Engineer: A methionine closes the target's chain, at the tip of an exposed strand, and the binder lies right against it. The target is an F-box/FBD/LRR-repeat protein, At5g56420-like, from Hologalegina, possibly just one domain.

Target sequence: MMMHSHVPVRIFCNAEFLRVDEFWDVDIPTFPNLIHMELSLRSNDQWKSVFDILNHCPQLQTFVIENVFWSTDTGSGIWPDTHVVVPECFSSQLRKCVFIDFTGRECEMRFVKFVMQNSTLLRTMAIFSKPDLIHEETHEMLKELASCPRSSAACELLFM

Starting minibinder: MRVKYIPIKNLDRDKRRALAQFIAYALDDDDDSDDSDEALEAFLSELAADSDDDAGVVIYDFDV

Structure prediction before any mutation:
Amino acid sequence: MMMHSHVPVRIFCNAEFLRVDEFWDVDIPTFPNLIHMELSLRSNDQWKSVFDILNHCPQLQTFVIENVFWSTDTGSGIWPDTHVVVPECFSSQLRKCVFIDFTGRECEMRFVKFVMQNSTLLRTMAIFSKPDLIHEETHEMLKELASCPRSSAACELLFM
Amino acid sequence: MRVKYIPIKNLDRDKRRALAQFIAYALDDDDDSDDSDEALEAFLSELAADSDDDAGVVIYDFDV
């Protein structure tokens, strides 16, 4: 199967829902009508790509991110440089963020805190801890997340 | 600041995914939080009833 990338992407999308199982190689299209996005996180070094796609979804209301790797990679990940731009959707539309199989690694924790600190309309941050974590680990994650400042007074943390 | 802790490690992966989908797309997070709390509790009760675990899942509700 041959893939061709000559299609203009700026008008790509009437889609209100997108599932991203793998990141694209090059130019991320703009999704002007996207309301719900699900994203599979397959490596600790994909955080720049996560922010890149979020910056192309100005009307996003629900973001689901799922940790799907079980690699032997024990690295804490690679966070984007000091120039992380807050995605427009965080201040304008984002109401729910769901993180599935959260392990509490440094970049995962930074991401969730970043979302809570910058999403002014956020109503729900739902964290599903990876089930094989021991109770001490999950307790420490809950304490750290509960103490995180929230830019939305209506934000509720659901920790599972 | 509001926090709910919901110990669900006894739920299998399919049930945990069903709960995530419910929270993301079905749970109404409007100003009327009593209705959304009731809906969440009802869904959790359904998931627990389908399980060989103990009856019901407990929600610990905090305001820090």

How do they meet?

Analyst: Every structure and outcome here is computed, so statements about binding are predictions, never measurements. The binder's first strand pairs with the target's last, which ends at Met160. Its first helix covers the target's Phe128, and an acidic loop lies by the target's Lys96 and Arg123. Residue numbers above 64 always belong to the target.

Engineer: With that design as the template, what does R2H/Y25R do?

Analyst: It underperforms in silico. On the binder's strand, His2 keeps the backbone hydrogen bonds but loses arginine's contact with Glu156. In the helix, Arg25 trades tyrosine's contact with the target's His36 for one with its Phe17, and a hydrogen bond to its Glu38 for a salt bridge. Neither substitution can be blamed individually.

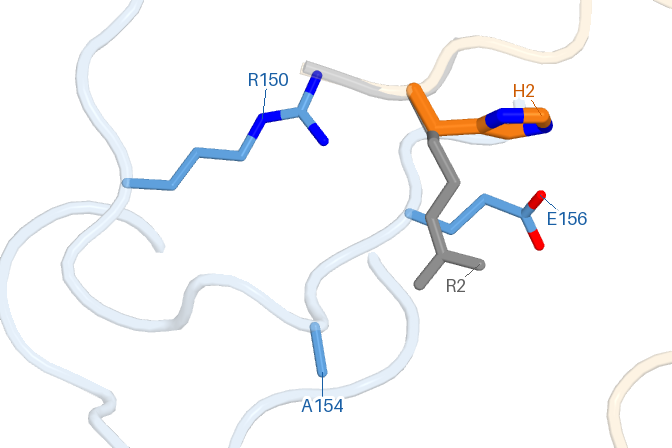
R2H beside the target's Arg150 and Glu156, with the old side chain gray, the new one orange and target residues blue. Dashes in these pictures mark polar contacts in a single prediction; some don't hold up in repeat predictions, and the text doesn't count them.

Engineer: What about V3Y/K4Y/R13E?

Analyst: That is a far poorer predicted binder, with no reliable placement on the target. The binder's Val3 nestled against Ala146 and Leu157, and Lys4 formed a salt bridge with Glu156, while Arg13 had no lasting contact. The tyrosines may crowd the paired strands, and one removes a complementary charge.

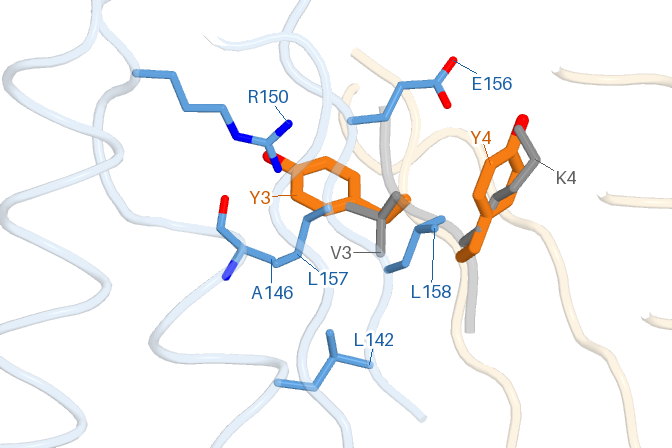
V3Y and K4Y near the target's Ala146, Glu156, Leu157 and Leu158.

Engineer: And I6V/R17L?

Analyst: By the model, it is much less likely to bind, and its position is uncertain. The binder's Ile6 rested against Met160, and its Arg17 paired with Glu66. Valine offers less hydrophobic surface and leucine cannot form a salt bridge, so either could contribute.

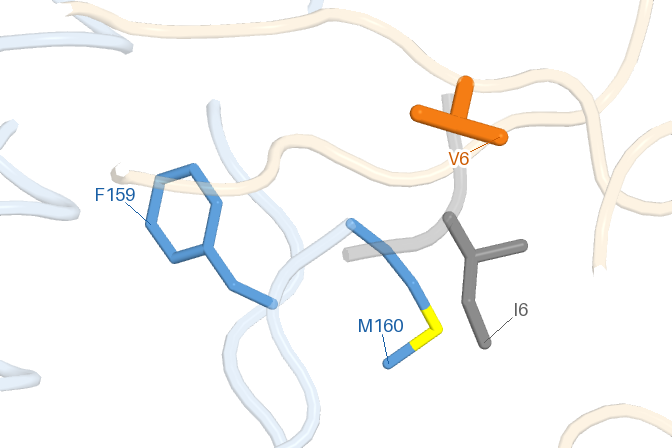
I6V by the target's Phe159 and Met160, with the variant laid onto the earlier design's pose.

Engineer: How does V3T/Q21D/S36R fare?

Analyst: It is predicted to stabilize the complex and becomes the template. Thr3 keeps valine's branched shape against Leu157, gives up Ala146 and hydrogen-bonds to Arg150. In the binder's second helix, Arg36 reaches where serine did not, making a salt bridge with Glu156 and a hydrogen bond to Thr124. These bonds may outweigh the like charges now close together: Arg36 by Arg123, and the binder's Asp21 by the target's Glu38.

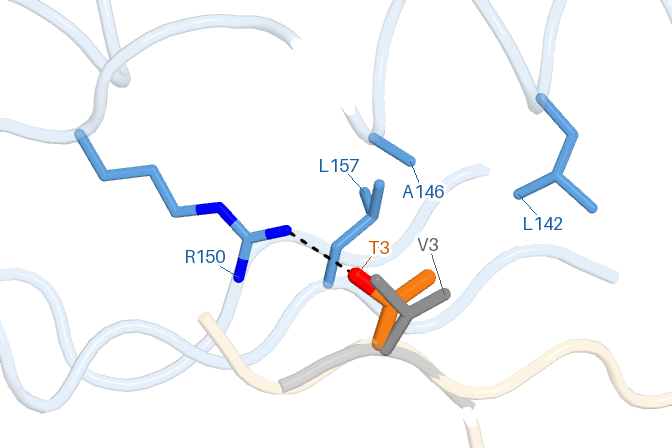
V3T among the target's Leu142, Ala146, Arg150 and Leu157.

Engineer: What comes of R2Q/Y5V/L40P?

Analyst: The combination is predicted to be very harmful. The binder's Gln2 loses the salt bridge to Glu156, and Val5 reaches Leu142 but no longer Phe159, which tyrosine also covered. Pro40 only grazes Leu158, as leucine did, but proline lacks a backbone amide hydrogen and may disrupt the binder's second helix.

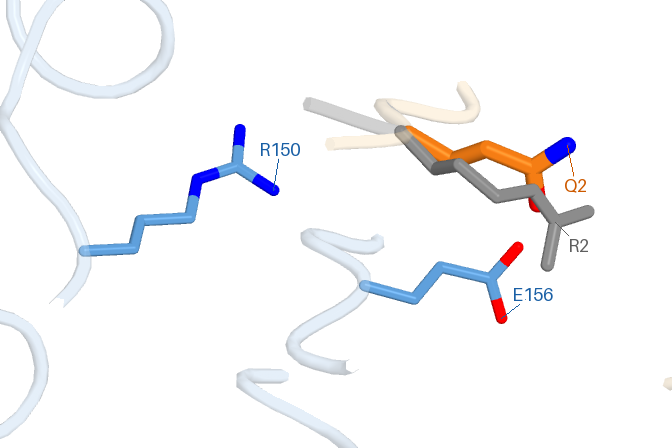
R2Q next to the target's Arg150 and Glu156.

Engineer: Suppose Y25R comes with F62V?

Analyst: Predicted binding is about the same, and the template stays. The binder's Arg25 lies against the target's Phe17 and His36, like tyrosine, and forms a salt bridge with its Glu38. Val62, in the binder's second strand, merely brushes Leu142. Arginine thus seems tolerable at position 25, at least in this background.

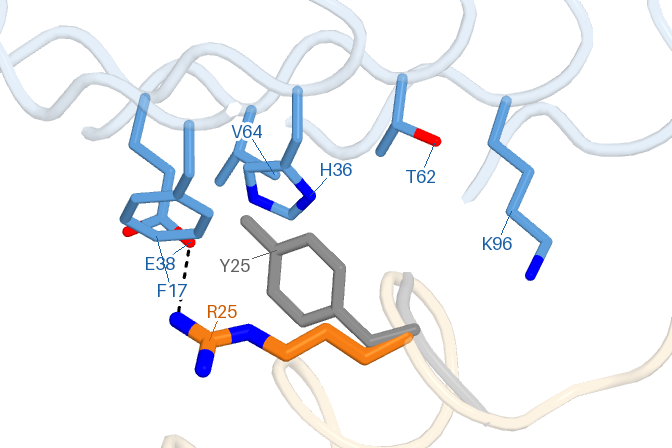
Y25R facing the target's Phe17, His36 and Glu38.

Engineer: What does L11F/D52G bring?

Analyst: It outperforms the template in silico and replaces it. Both positions lie in binder loops, without steady target contact before or after. Elsewhere, the binder's Arg16 gains a salt bridge to Asp101. A shift in the binder's own fold is possible, but the contacts don't reveal the cause.

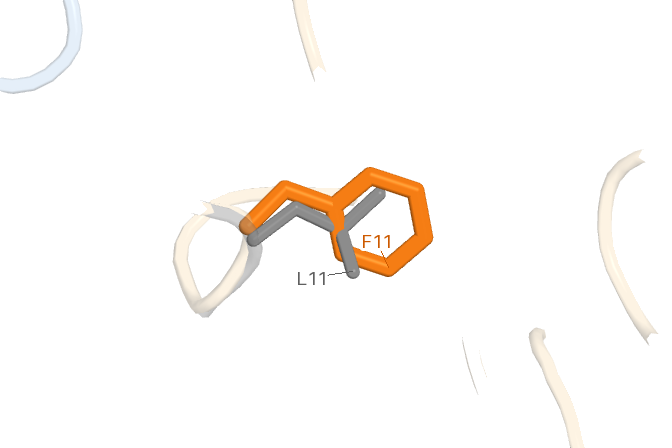
L11F, with no target residue close enough to be drawn.

Engineer: How about T3L/I8W?

Analyst: The pair is predicted to destabilize the complex. The binder's Leu3 adds contact with Leu142 but cannot keep the hydrogen bond to Arg150. In the loop after the strand, Ile8 touched both Phe128 and Met160, whereas Trp8 settles against neither, perhaps because it is too bulky. Lys4 also loses its salt bridge to Glu156.

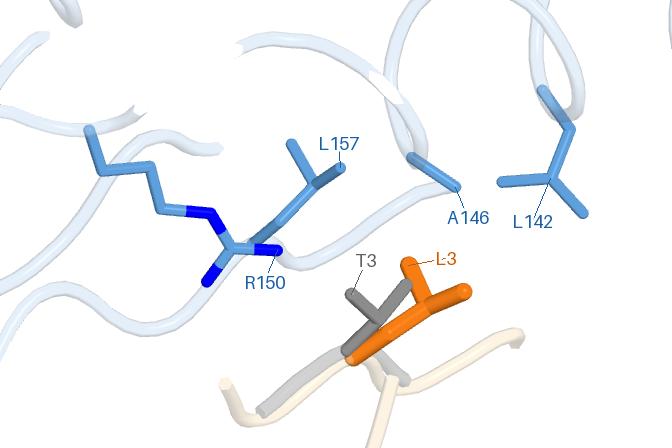
T3L near the target's Leu142, Ala146, Arg150 and Leu157.

Engineer: And R16Y/D31R/V64A?

Analyst: It underperforms badly in silico, without a dependable binding position. The binder's Arg16 paired with Asp101, hydrogen-bonded to the Ser129 backbone and leaned on Pro131; tyrosine cannot supply that charge. Its Asp31 made a backbone hydrogen bond to Arg123, where an incoming arginine might be repelled. The binder's Val64 had no steady contact.

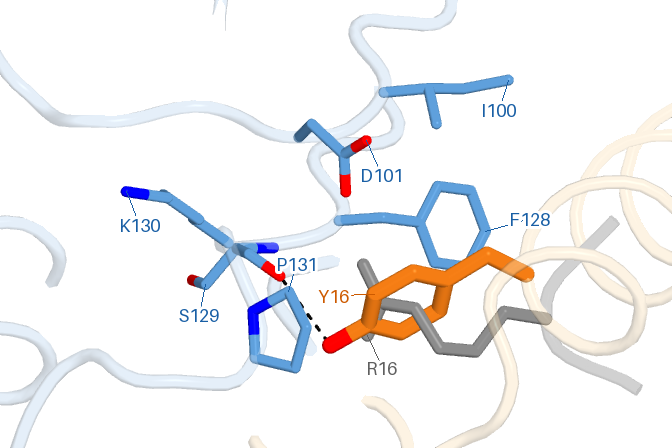
R16Y by the target's Asp101, Ser129 and Pro131.

Engineer: What happens with M1D/I8S?

Analyst: This is a poorer predicted binder. Its Asp1 still sits against Arg150, as methionine did. Ser8, however, loses Phe128 and scarcely reaches Met160. A small polar side chain probably covers that hydrophobic patch poorly.

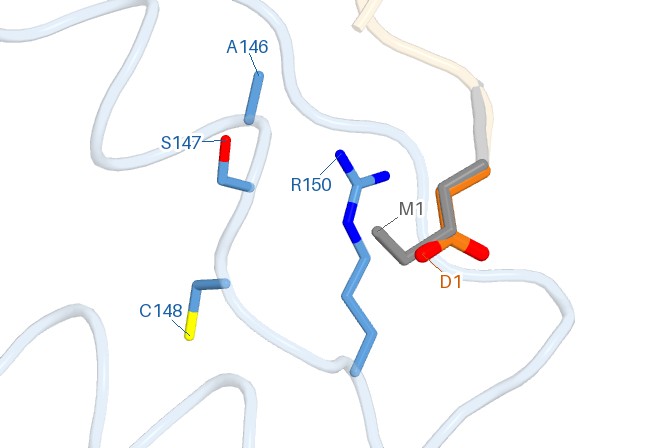
M1D beside the target's Ala146, Ser147 and Arg150.

Engineer: Does D34E/D50E/F62V change anything?

Analyst: It is predicted to be harmless, with no gain, and is not kept. Both acidic substitutions preserve charge in the binder's second helix and make no steady target contact. Its Val62 again just skims Leu142, so little changes at the interface.

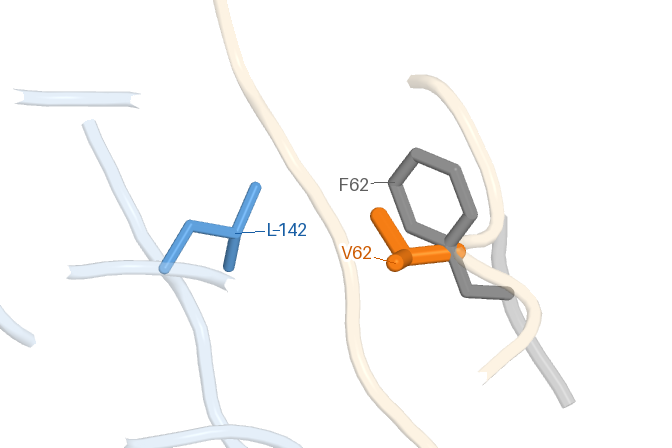
F62V near the target's Leu142.

Engineer: And K9L/D21T/S33D?

Analyst: By the model, it is about as likely to bind, so the template stands. Binder position 9 remains peripheral, near Pro131. Thr21 removes the like charge beside the target's Glu38, and Asp33 gains a salt bridge to Arg123. Meanwhile, the binder's Arg17 loses its pairing with that same Glu38, which may offset those gains.

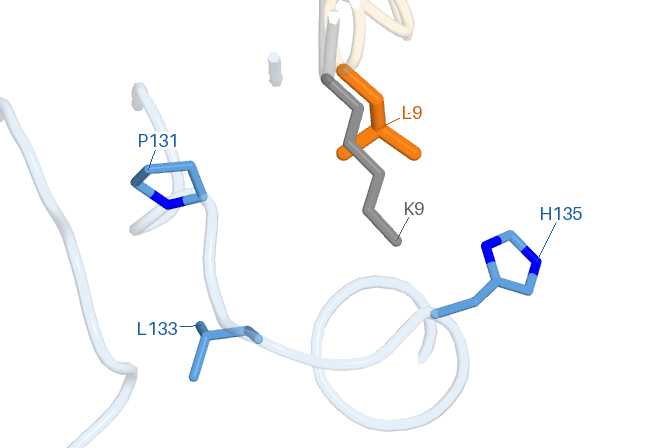
K9L near the target's Pro131, Leu133 and His135.

Engineer: What does M1G/R2G/A24M do?

Analyst: It performs on par in silico and is not carried forward. The binder's Gly1 makes backbone hydrogen bonds to Arg150 and Ala153. Gly2 loses the Glu156 salt bridge but retains the strand pairing. In the helix, Met24 adds contact with the target's Thr62 and Val64. Either the side chains at positions 1 and 2 are dispensable or the new contacts compensate.

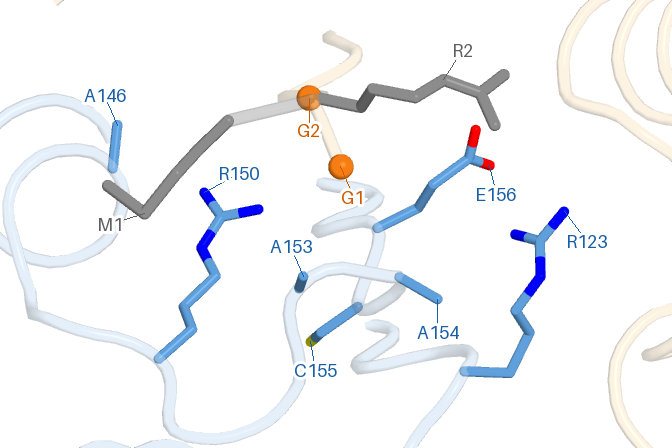
M1G and R2G along the target's Arg150, Ala153 and Glu156.

Engineer: How does I8Q/R36K compare?

Analyst: The model makes it less likely to bind. The binder's Gln8 keeps Met160 but loses Phe128. Its Lys36 preserves the charge yet loses the bonds to Thr124 and Glu156, suggesting that arginine's reach and broad guanidinium group matter there. Their shares of the decline cannot be separated.

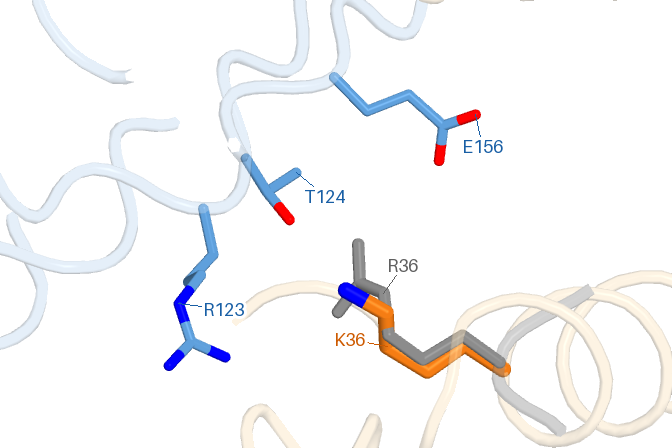
R36K near the target's Arg123, Thr124 and Glu156.

Engineer: And I8T/L27Y/R36E?

Analyst: That set is predicted to destabilize the complex severely. The binder's Thr8 also misses Phe128. Its Glu36 loses all of arginine's contacts, plausibly repelled by Glu156, and its Asp29 no longer pairs with Lys96. In the loop, Tyr27 adds a hydrogen bond to Glu156 and contact with Leu158, without making up the deficit.

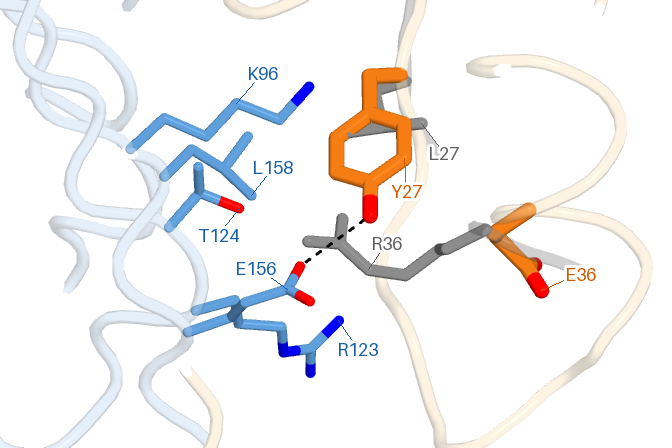
L27Y and R36E around the target's Lys96, Arg123, Glu156 and Leu158.

Engineer: What about M1D/Y25V?

Analyst: It is predicted to be neutral, leaving the template in place. The binder's Asp1 stays against Arg150. Val25 largely withdraws from the target's Phe17, His36 and Glu38, so tyrosine's contacts there seem optional. Since M1D is tolerated here, I8S becomes the likelier cause of the M1D/I8S decline.

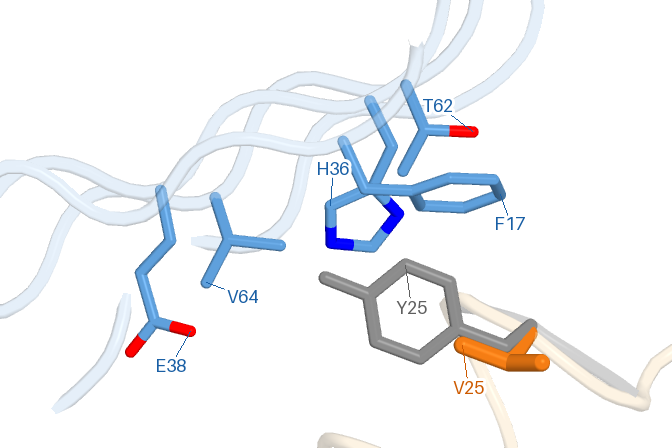
Y25V opposite the target's Phe17, His36 and Glu38.

Engineer: Where does D37N/L40V land?

Analyst: It is a much poorer predicted binder. Its Asn37 removes a like charge near Glu156, Val40 loses a faint touch on Leu158, and Asp30 loses its salt bridge to Arg95. These changes hardly explain so large a drop. Valine, like proline, suits helices less well than leucine, so the binder's second helix may suffer.

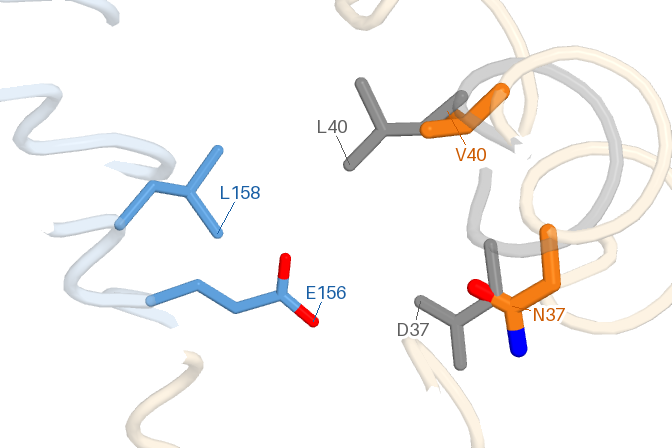
D37N and L40V near the target's Glu156 and Leu158.

Engineer: And I6N/A26I?

Analyst: These substitutions are predicted to be strongly harmful. The binder's Asn6 keeps the backbone pairing with Phe159 but loses Met160, while Ile26, like alanine, is only marginally in reach of Lys96. As with I6V, reduced hydrophobic cover for Met160 is a plausible cause, though a bulkier residue could also disturb the binder's helix.

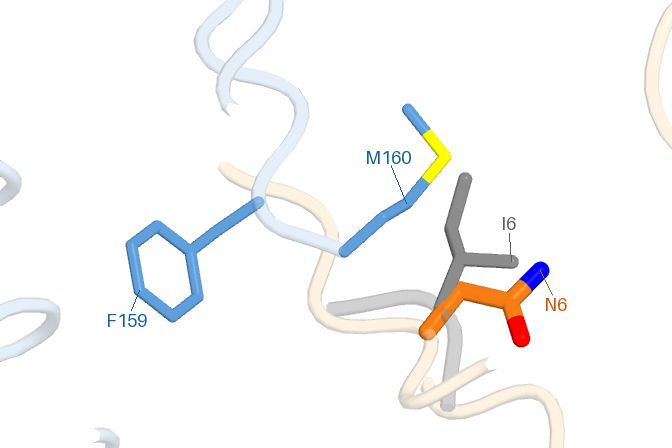
I6N beside the target's Phe159 and Met160.

Engineer: What does Y5H/L27Y give?

Analyst: It underperforms the template in silico. The binder's His5 still meets Leu142 and Phe159, but with a smaller, more polar ring. Tyr27 reaches Thr124, Glu156 and Leu158, while Arg36 loses its hydrogen bond to Thr124. Tyrosine may be competing for that space, so its new contacts could come at a cost.

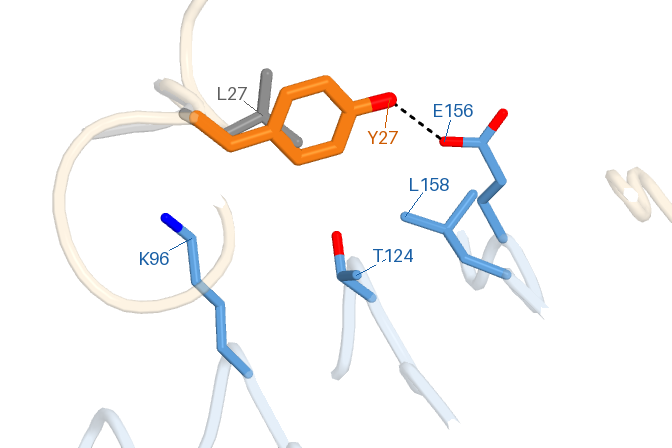
L27Y among the target's Lys96, Thr124, Glu156 and Leu158.

Engineer: Which design comes out best overall?

Analyst: The one carrying V3T/Q21D/S36R and L11F/D52G. It is a far better predicted binder than the start, with a confidently modelled interface.

Final sequence: MRTKYIPIKNFDRDKRRALADFIAYALDDDDDSDDRDEALEAFLSELAADSGDDAGVVIYDFDV

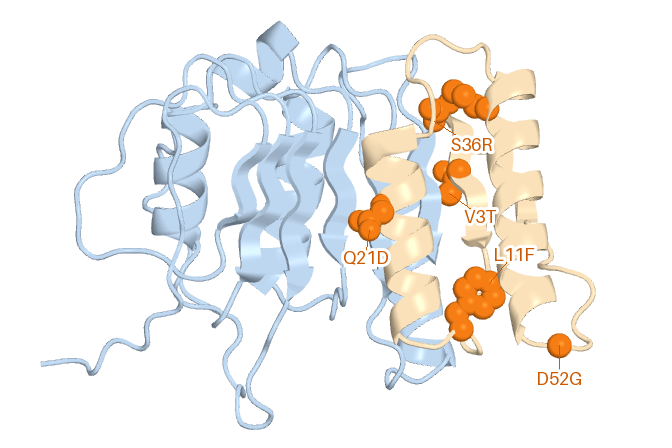
The whole final complex, with the target pale blue, the binder pale orange and side chains that differ from the start as orange spheres.

Engineer: So what does this target want from a binder?

Analyst: The predictions favor a strand paired with the target's Leu157 and Phe159, and hydrophobic cover for its Phe128 and Met160. On the binder, that means isoleucine at 6 and 8, supported by Leu19, Ala20 and Ile23, plus a large aromatic at 5 and compact, hydrogen-bonding threonine at 3. Around that core, they favor complementary charges: the binder's Lys4 and Arg36 toward Glu156, Arg16 toward Asp101, Arg17 toward Glu66, and its acidic loop toward Arg95 and Lys96. Binder positions 1, 25 and 62 look more permissive.

Substitutions always came in groups, so individual assignments remain inferences. With that caution, the predictions argue against smaller or polar residues at 6 and 8, tryptophan at 8, bulk at 3, tyrosine at 27, replacing Arg36, and proline or valine at 40.